# Antibody mutations at a helical surface of an anti-sigma factor kinase

The antibody Fv covered a largely helical surface on an anti-sigma regulatory factor, a serine/threonine protein kinase from Bacillota. Exposed leucines, methionines and other nonpolar residues lay there alongside glutamates, a lysine and an arginine.

Target sequence: MEAVEKTFVASLEEIPNIVGFVSETAAAMGVHPKRLMHIELAVEEAVANICSYAYEIPPGEVTVKIAQESTMVRIEMSDTGVPFDPLAMETPDIKSELEKRQVGGLGIFLIRRMLDEVHYSRIGERNILSLAVHYGEK

Starting antibody: VH: EVQLVESGGGLVKPGGSLKLSCAASGFTSSHLLNSWVRQTPEKRLEWVAMILDDGSNKYYPDSVKGRFTISRDNAKNTLYLQMSSLRSEDTAMYYCARLDLETLSFYWGQGTLVTVSA VL: DIQMTQSPASQSASLGESVTITCLASQTIKLFLAWYQQKPGKSPQLLIYAADMLADGVPSRFSGSGSGTKFSFKISSLQAEDFVSYYCQQMYGPAMTFGGGTKLEIK

This is the structural model for those sequences.
Amino acid sequence: MEAVEKTFVASLEEIPNIVGFVSETAAAMGVHPKRLMHIELAVEEAVANICSYAYEIPPGEVTVKIAQESTMVRIEMSDTGVPFDPLAMETPDIKSELEKRQVGGLGIFLIRRMLDEVHYSRIGERNILSLAVHYGEK
Amino acid sequence: EVQLVESGGGLVKPGGSLKLSCAASGFTSSHLLNSWVRQTPEKRLEWVAMILDDGSNKYYPDSVKGRFTISRDNAKNTLYLQMSSLRSEDTAMYYCARLDLETLSFYWGQGTLVTVSA
Amino acid sequence: DIQMTQSPASQSASLGESVTITCLASQTIKLFLAWYQQKPGKSPQLLIYAADMLADGVPSRFSGSGSGTKFSFKISSLQAEDFVSYYCQQMYGPAMTFGGGTKLEIK
Repeated sequence: MEAVEKTFVASLEEIPNIVGFVSETAAAMGVHPKRLMHIELAVEEAVANICSYAYEIPPGEVTVKIAQESTMVRIEMSDTGVPFDPLAMETPDIKSELEKRQVGGLGIFLIRRMLDEVHYSRIGERNILSLAVHYGEK
Repeated sequence: EVQLVESGGGLVKPGGSLKLSCAASGFTSSHLLNSWVRQTPEKRLEWVAMILDDGSNKYYPDSVKGRFTISRDNAKNTLYLQMSSLRSEDTAMYYCARLDLETLSFYWGQGTLVTVSA
Repeated sequence: DIQMTQSPASQSASLGESVTITCLASQTIKLFLAWYQQKPGKSPQLLIYAADMLADGVPSRFSGSGSGTKFSFKISSLQAEDFVSYYCQQMYGPAMTFGGGTKLEIK
């Protein structure tokens, strides 16, 4: 399988370029337009969090790799910051109507439900976030 | 086609209780976010309860917290809103709403009117 | 909760004109914004989702734009059926708050 890879400065200014790169590349690989919107939202959220939290002394870099697999397209985002999952679901204990959910948690919940795979790992000094969607409609 | 049909509205005195139901039909997934939204006589839209799929996570604004309880019955594919200690400001059209993941937006029922009046 | 400030609250316009309605969020909501149309006596109906995506069956004279905290909704070439109410809703925070609404009235 061929992969397309590009490294960006991990800055908020680069978010449109990163999202555009992922969206255009995934579209060229045959990803359905509705799934492109899901990918764009996921990448924007993940990159924004990497920019804000992954590096003690910003900016750092984020490397984005997009590859075709047999039934899906995989997007891997990696950085060399502190150990940090940019799409972590930090769900407060909200077992009663008196407790409040953190702002933004609904967005992350929705993003994770829209993707077919979401996986974070720390390998050596790198954070790796792997996202995948099936080709076609779903 | 997806349909959401609310029922259980009516006239109730202040301090009273009422239970709203929302029957869902014609859709293939029922595990998404469900909500109750009300529209006041002034035409303001206000969410009043939300429940996430599969969990017991429930959310309420301060205006109804402690008085309203959202619940669901998976076997009946029905969403409920138990309302107690009702006040005149709770007078509204109550809609149930269901999240569509493809559009990241709600599909709305037709509403059921609740009037709280002495 | 994330507050949504929708303006204007009401707008007069003539057939064939264009109007723009705005929503401001008190903090970023990314693209998690929807626009609804509500005709008298009916429930809200989706027009625009994800800030700028036109819902199926919605005429192309409707459009949306924006991201983050500032969002716009435009109707070009107003038709008689467009003189109703419009609401934005954010879906980034759990409160899923709405704008205050805009009533569009024919001159």

Antibody residues are labelled heavy or light, and numbering is sequential along each chain. All structures and binding outcomes were predicted by computer, not measured. Each mutant was compared with the reference, the best design up to that point.

## 1. Light Phe32 to Gly

Taken on its own, light Phe32 to Gly appeared to strongly disfavor predicted binding. The CDR-L1 ring had rested against target Leu41, Gly107, Leu110 and Ile111. Without it, the antibody could not be placed reliably, suggesting that it was a hydrophobic anchor.

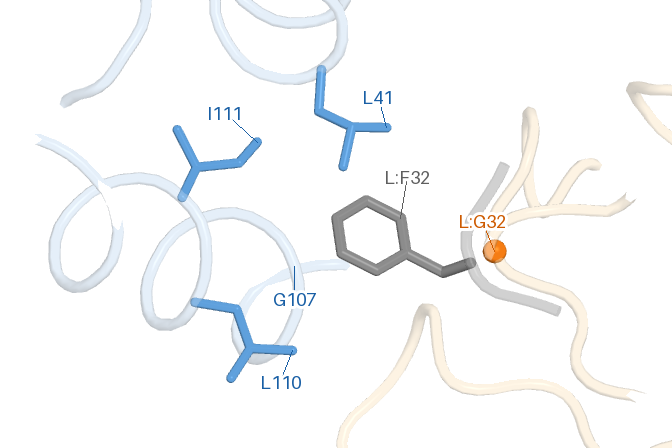
Light Phe32 to Gly is overlaid on the earlier pose, with the old side chain gray, the new residue orange, and target Leu41, Gly107, Leu110 and Ile111 blue. Here and below, any dashes link polar atoms that lie close in one sampled model; a bond that most other predictions lack is treated as absent in the text.

## 2. Heavy Leu32 to Val

With heavy Leu32 to Val, predicted affinity improved. Leucine in CDR-H1 had only grazed target Arg113, whereas valine settled against both Phe109 and Arg113, perhaps because its compact shape fitted better. This mutant became the reference.

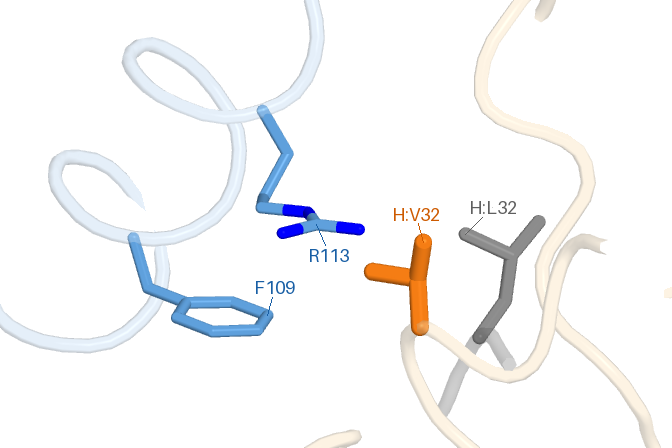
Heavy Leu32 to Val is shown with target Phe109 and Arg113.

## 3. Light Tyr92 to Ala

Set against the reference, light Tyr92 to Ala was about equal in computed binding. The CDR-L3 tyrosine had hydrogen-bonded to target Glu45 and, through its backbone, to Gly107. Alanine merely brushed target Gly104, and light Phe32 lost some packing. These losses did not explain the neutral result, and tyrosine was retained.

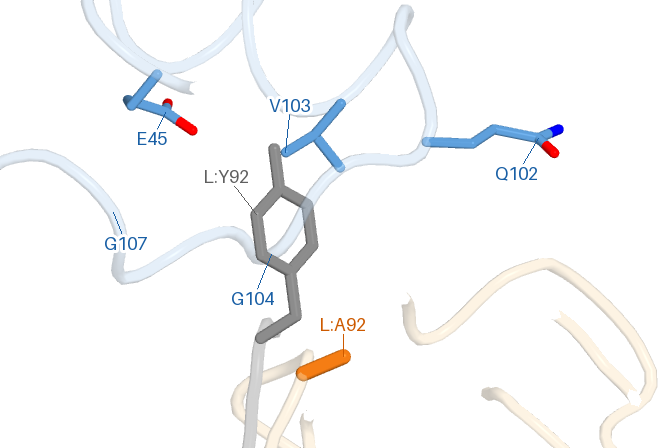
Light Tyr92 to Ala is shown near target Glu45, Gly104 and Gly107.

## 4. Light Lys30 to Arg and Met53 to Arg

The mutant combining light Lys30 to Arg and Met53 to Arg behaved as an improved binder in the prediction. Light Arg30 preserved the packing against target Glu44 and the salt bridge to Glu45. In CDR-L2, where methionine had made no lasting contact, light Arg53 reached target Met37 and paired with Glu40. Both mutations were carried forward.

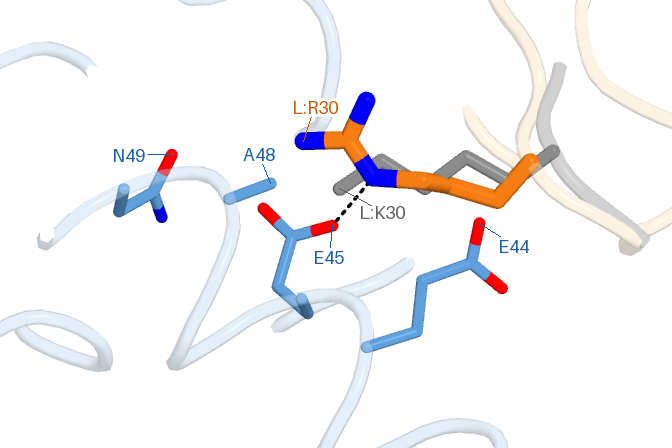
Light Lys30 to Arg is shown with target Glu44 and Glu45.

## 5. Heavy Leu52 to Phe, heavy Leu99 to Phe and light Arg30 to Glu

Together, heavy Leu52 to Phe, heavy Leu99 to Phe and light Arg30 to Glu strongly disfavored predicted binding. Heavy Phe52 added contact with target Thr91 and Leu106, while heavy Phe99 still only skimmed Leu110. Light Glu30 put a negative charge beside target Glu45, the pose shifted, and heavy Glu102 lost its bonds to target Lys34 and His38. Repulsion was a plausible cause, though not isolated.

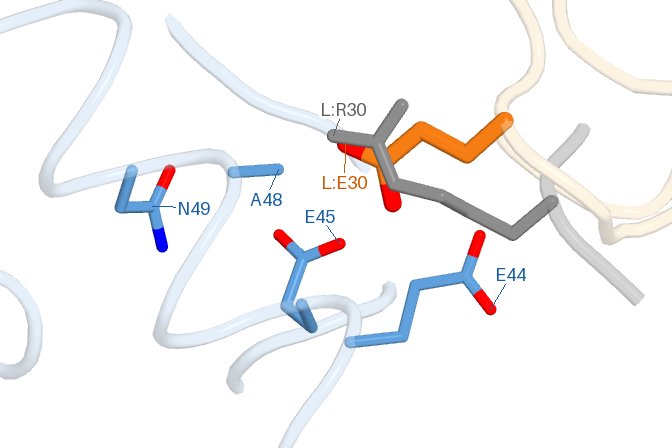
Light Arg30 to Glu is shown beside target Glu44 and Glu45.

## 6. Light Arg30 to Lys

On reverting light Arg30 to Lys, computed affinity worsened. Lysine kept the salt bridge to target Glu45 but lost the packing against Glu44. Arginine therefore contributed in its own right, probably through its broad guanidinium group, and was kept.

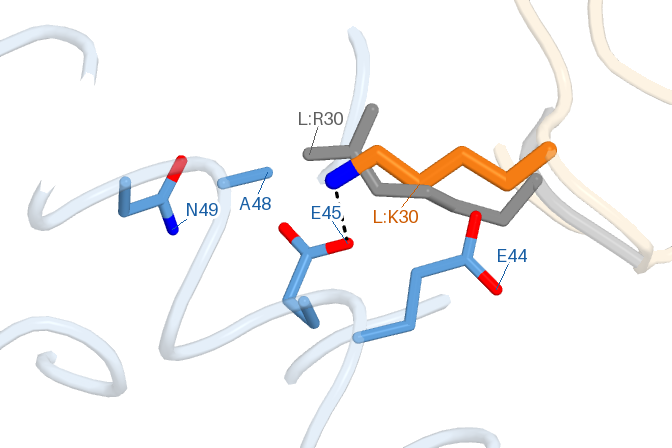
Light Arg30 to Lys is shown beside target Glu44 and Glu45.

## 7. Heavy Asp54 to Glu

Compared with the reference, heavy Asp54 to Glu was far inferior in modelled binding. Neither CDR-H2 residue touched the target consistently. Nevertheless, heavy Leu101, Glu102 and Leu104 lost contacts with target Met114, Lys34 and Leu110, respectively, suggesting an indirect disturbance of CDR-H3.

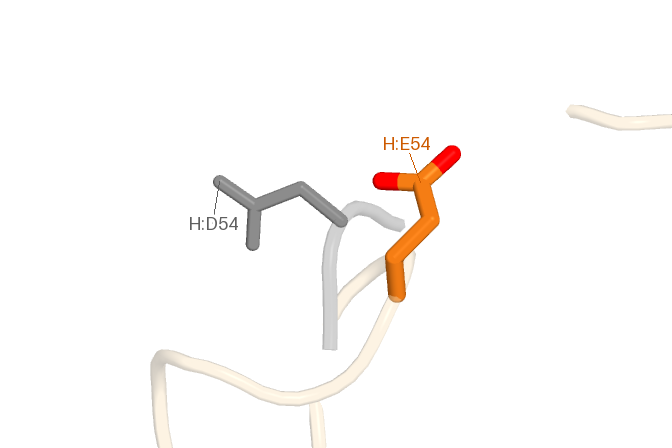
Heavy Asp54 to Glu is shown with no target residue close enough to draw.

## 8. Light Gly93 to Thr

The light Gly93 to Thr mutant was modelled as a compromised binder. Glycine had grazed target Val103 and Leu106, while threonine hydrogen-bonded to Glu97. Despite new packing elsewhere against target Leu106, light Tyr92 lost its backbone bond to Gly107, light Phe32 left Ile111, and heavy Leu101 left Met114. The loop may have needed glycine's small size or flexibility.

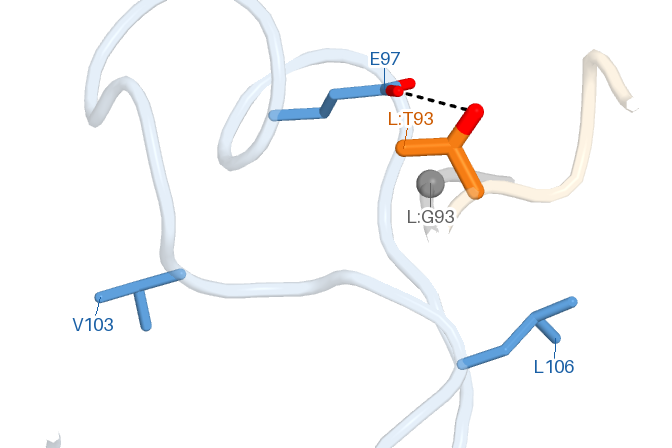
Light Gly93 to Thr is shown with target Glu97, Val103 and Leu106.

## 9. Heavy Leu104 to Val, light Met91 to Leu and light Met96 to Ile

As a group, heavy Leu104 to Val, light Met91 to Leu and light Met96 to Ile appeared to favor predicted binding. Heavy Val104 traded target Leu110 for Met37 while keeping Met114. Light Leu91 switched from target Leu110 to Leu106, which light residue 96 continued to touch. The nonpolar fit may have improved enough to offset lost light-chain contacts with target Val103. All three entered the reference, their separate effects unknown.

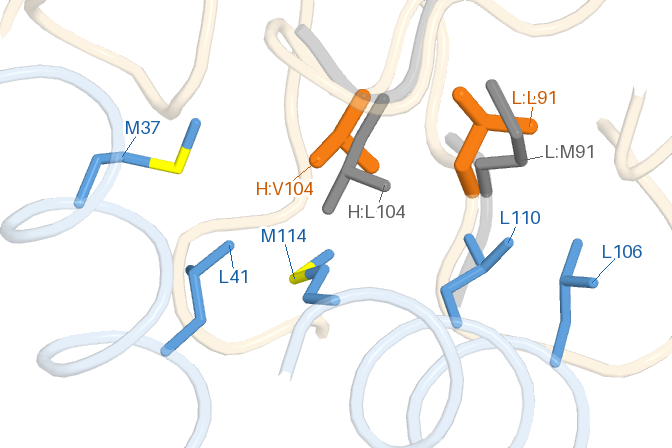
Heavy Leu104 to Val and light Met91 to Leu are shown with target Met37, Leu106, Leu110 and Met114.

## 10. Light Pro94 to Ile

With light Pro94 to Ile, expected affinity fell. Proline had lightly touched target Leu106, whereas isoleucine leaned on target Pro92. Heavy Asp53 gained contact with target Phe109, but heavy Val104 lost Met37. Proline's rigidity may have helped shape CDR-L3.

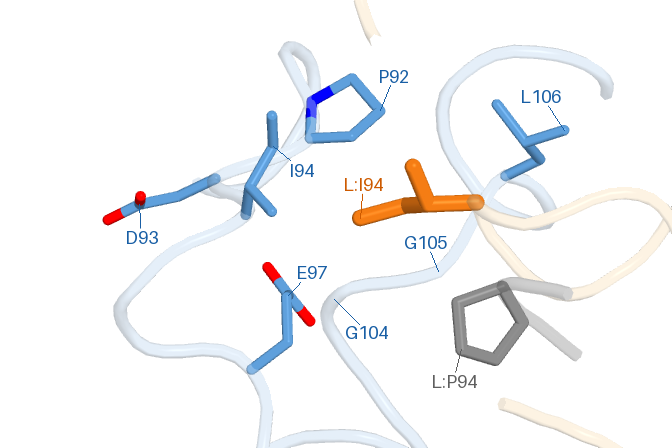
Light Pro94 to Ile is shown near target Pro92 and Leu106.

## 11. Light Arg30 to His and Tyr92 to Phe

Against the reference, light Arg30 to His with light Tyr92 to Phe was inferior in predicted binding. Histidine, usually uncharged, replaced the salt bridge to target Glu45 with a hydrogen bond. Phenylalanine kept the backbone bonds but lacked the hydroxyl that had engaged Glu45. Since alanine had been tolerated at light 92, losing arginine seemed the likelier cause.

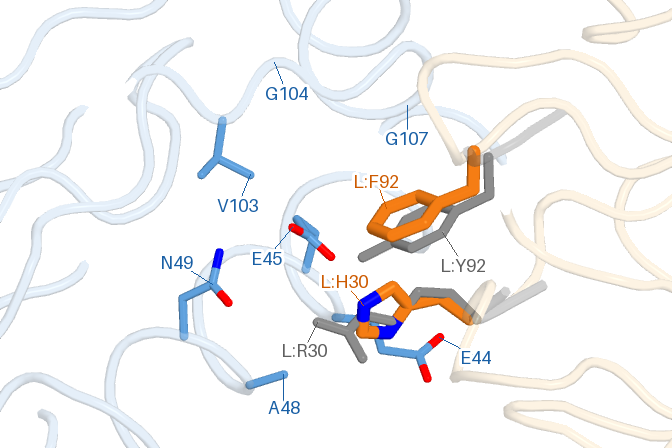
Light Arg30 to His and Tyr92 to Phe are shown with target Glu44, Glu45 and Gly107.

## 12. Heavy Leu101 to Pro

The heavy Leu101 to Pro mutant behaved as a severely compromised binder in the prediction. The backbone hydrogen bond to target His38 survived, but packing against Arg113 and Met114 disappeared, and light Ile96 lost target Leu106. Proline probably lacked leucine's reach and may have constrained CDR-H3.

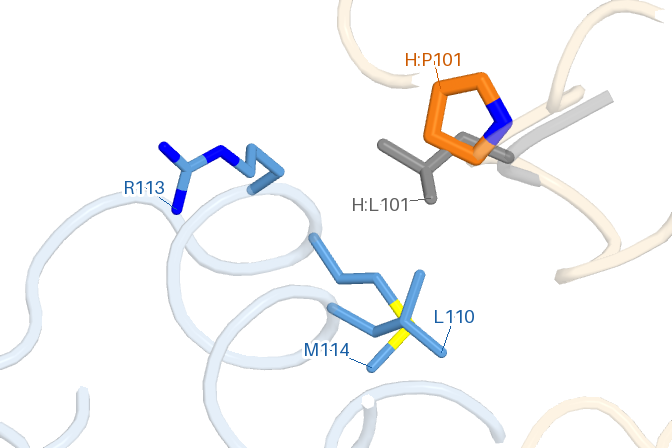
Heavy Leu101 to Pro is shown with target Leu110, Arg113 and Met114.

## 13. Heavy Tyr59 to Arg and light Gly93 to Phe

Taken together, heavy Tyr59 to Arg and light Gly93 to Phe strongly disfavored computed binding. Neither residue at heavy 59 made lasting target contact. Light Phe93 met target Gly104, but heavy Leu101 and Val104 lost Met114, and light Phe32 lost Gly107. The resemblance to the threonine mutant suggested crowding at light 93, although the heavy mutation could have contributed.

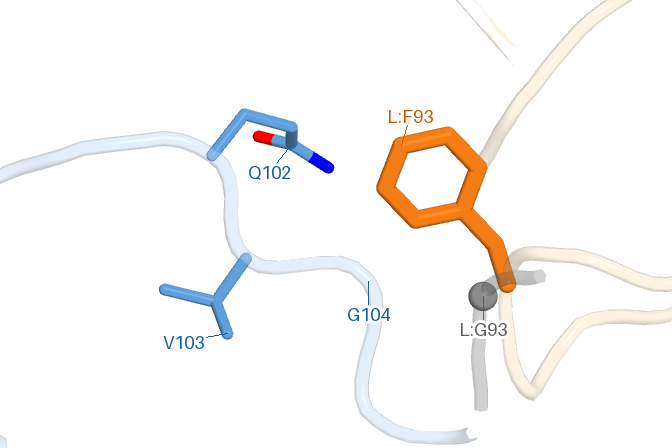
Light Gly93 to Phe is shown with target Gln102, Val103 and Gly104.

## 14. Light Leu31 to Lys

With light Leu31 to Lys, predicted affinity rose. Leucine had lain against target Leu41, while lysine only brushed Leu41 and Glu44, so packing did not explain the gain. Attraction to the nearby glutamates may have helped, though no salt bridge appeared. This mutant became the reference.

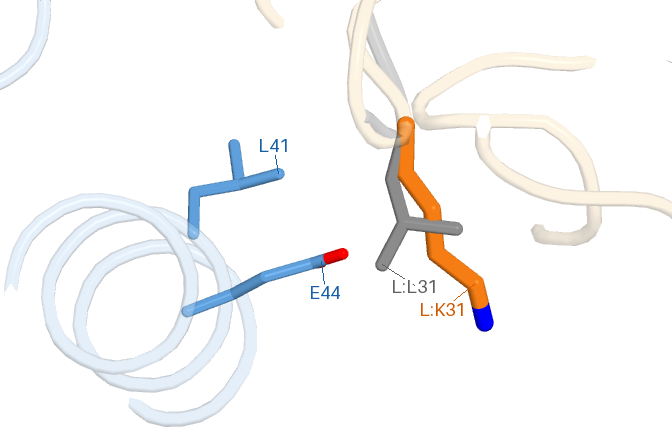
Light Leu31 to Lys is shown with target Leu41 and Glu44.

## 15. Heavy Leu99 to Asp, light Phe32 to Ile and light Tyr92 to Asn

Set against the reference, the combination of heavy Leu99 to Asp, light Phe32 to Ile and light Tyr92 to Asn was far inferior in modelled binding. No dependable complex emerged. The mutations removed aromatic rings beside target Gly107 and introduced a charge where leucine had skimmed target Leu110. Losing light Phe32 was a plausible cause, but was not isolated here.

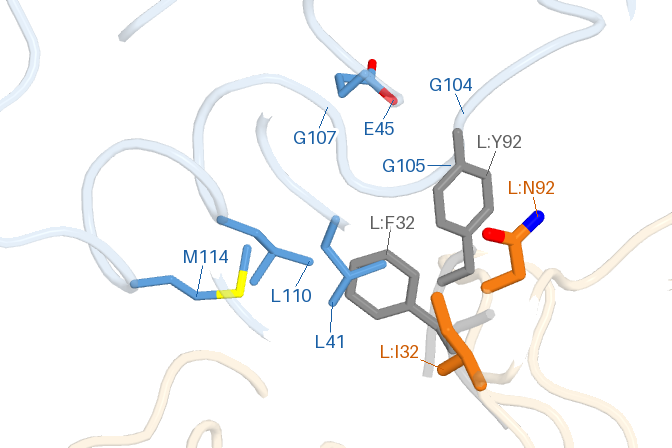
Light Tyr92 to Asn and Phe32 to Ile are shown with target Leu41, Glu45, Gly107 and Leu110.

## The resulting design and what the predictions favored

Mutant 14 was best overall, with far better predicted binding than the start and a confidently modelled interface. It carried heavy Val32 and Val104 with light Arg30, Lys31, Arg53, Leu91 and Ile96.

Final antibody: VH: EVQLVESGGGLVKPGGSLKLSCAASGFTSSHVLNSWVRQTPEKRLEWVAMILDDGSNKYYPDSVKGRFTISRDNAKNTLYLQMSSLRSEDTAMYYCARLDLETVSFYWGQGTLVTVSA VL: DIQMTQSPASQSASLGESVTITCLASQTIRKFLAWYQQKPGKSPQLLIYAADRLADGVPSRFSGSGSGTKFSFKISSLQAEDFVSYYCQQLYGPAITFGGGTKLEIK

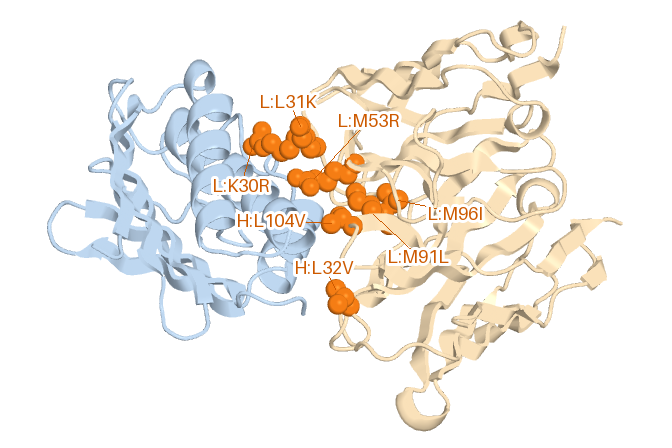
The final complex is shown with the target pale blue, the antibody pale orange and the mutated side chains as orange spheres.

The predictions favored nonpolar cover for the target's hydrophobic patch: an aromatic ring at light 32 against target Leu41, Gly107, Leu110 and Ile111, leucine at heavy 101 against Arg113 and Met114, and compact valine at heavy 32 against Phe109.

Around that patch, they favored complementary charges. Light Arg30, Lys31 and Arg53 faced the target's glutamates, with arginine preferred over lysine at light 30. Heavy Asp53 paired with target Arg113, while heavy Glu102 and light Asp56 paired with target Lys34. Light Tyr92 was replaceable by alanine despite its contacts.

The predictions argued against stripping light Phe32 or heavy Leu101 of their packing, removing the positive charge at light 30, enlarging light Gly93, replacing light Pro94 or lengthening heavy Asp54. New local contacts did not guarantee a gain, particularly when the CDR-H3 contacts suffered.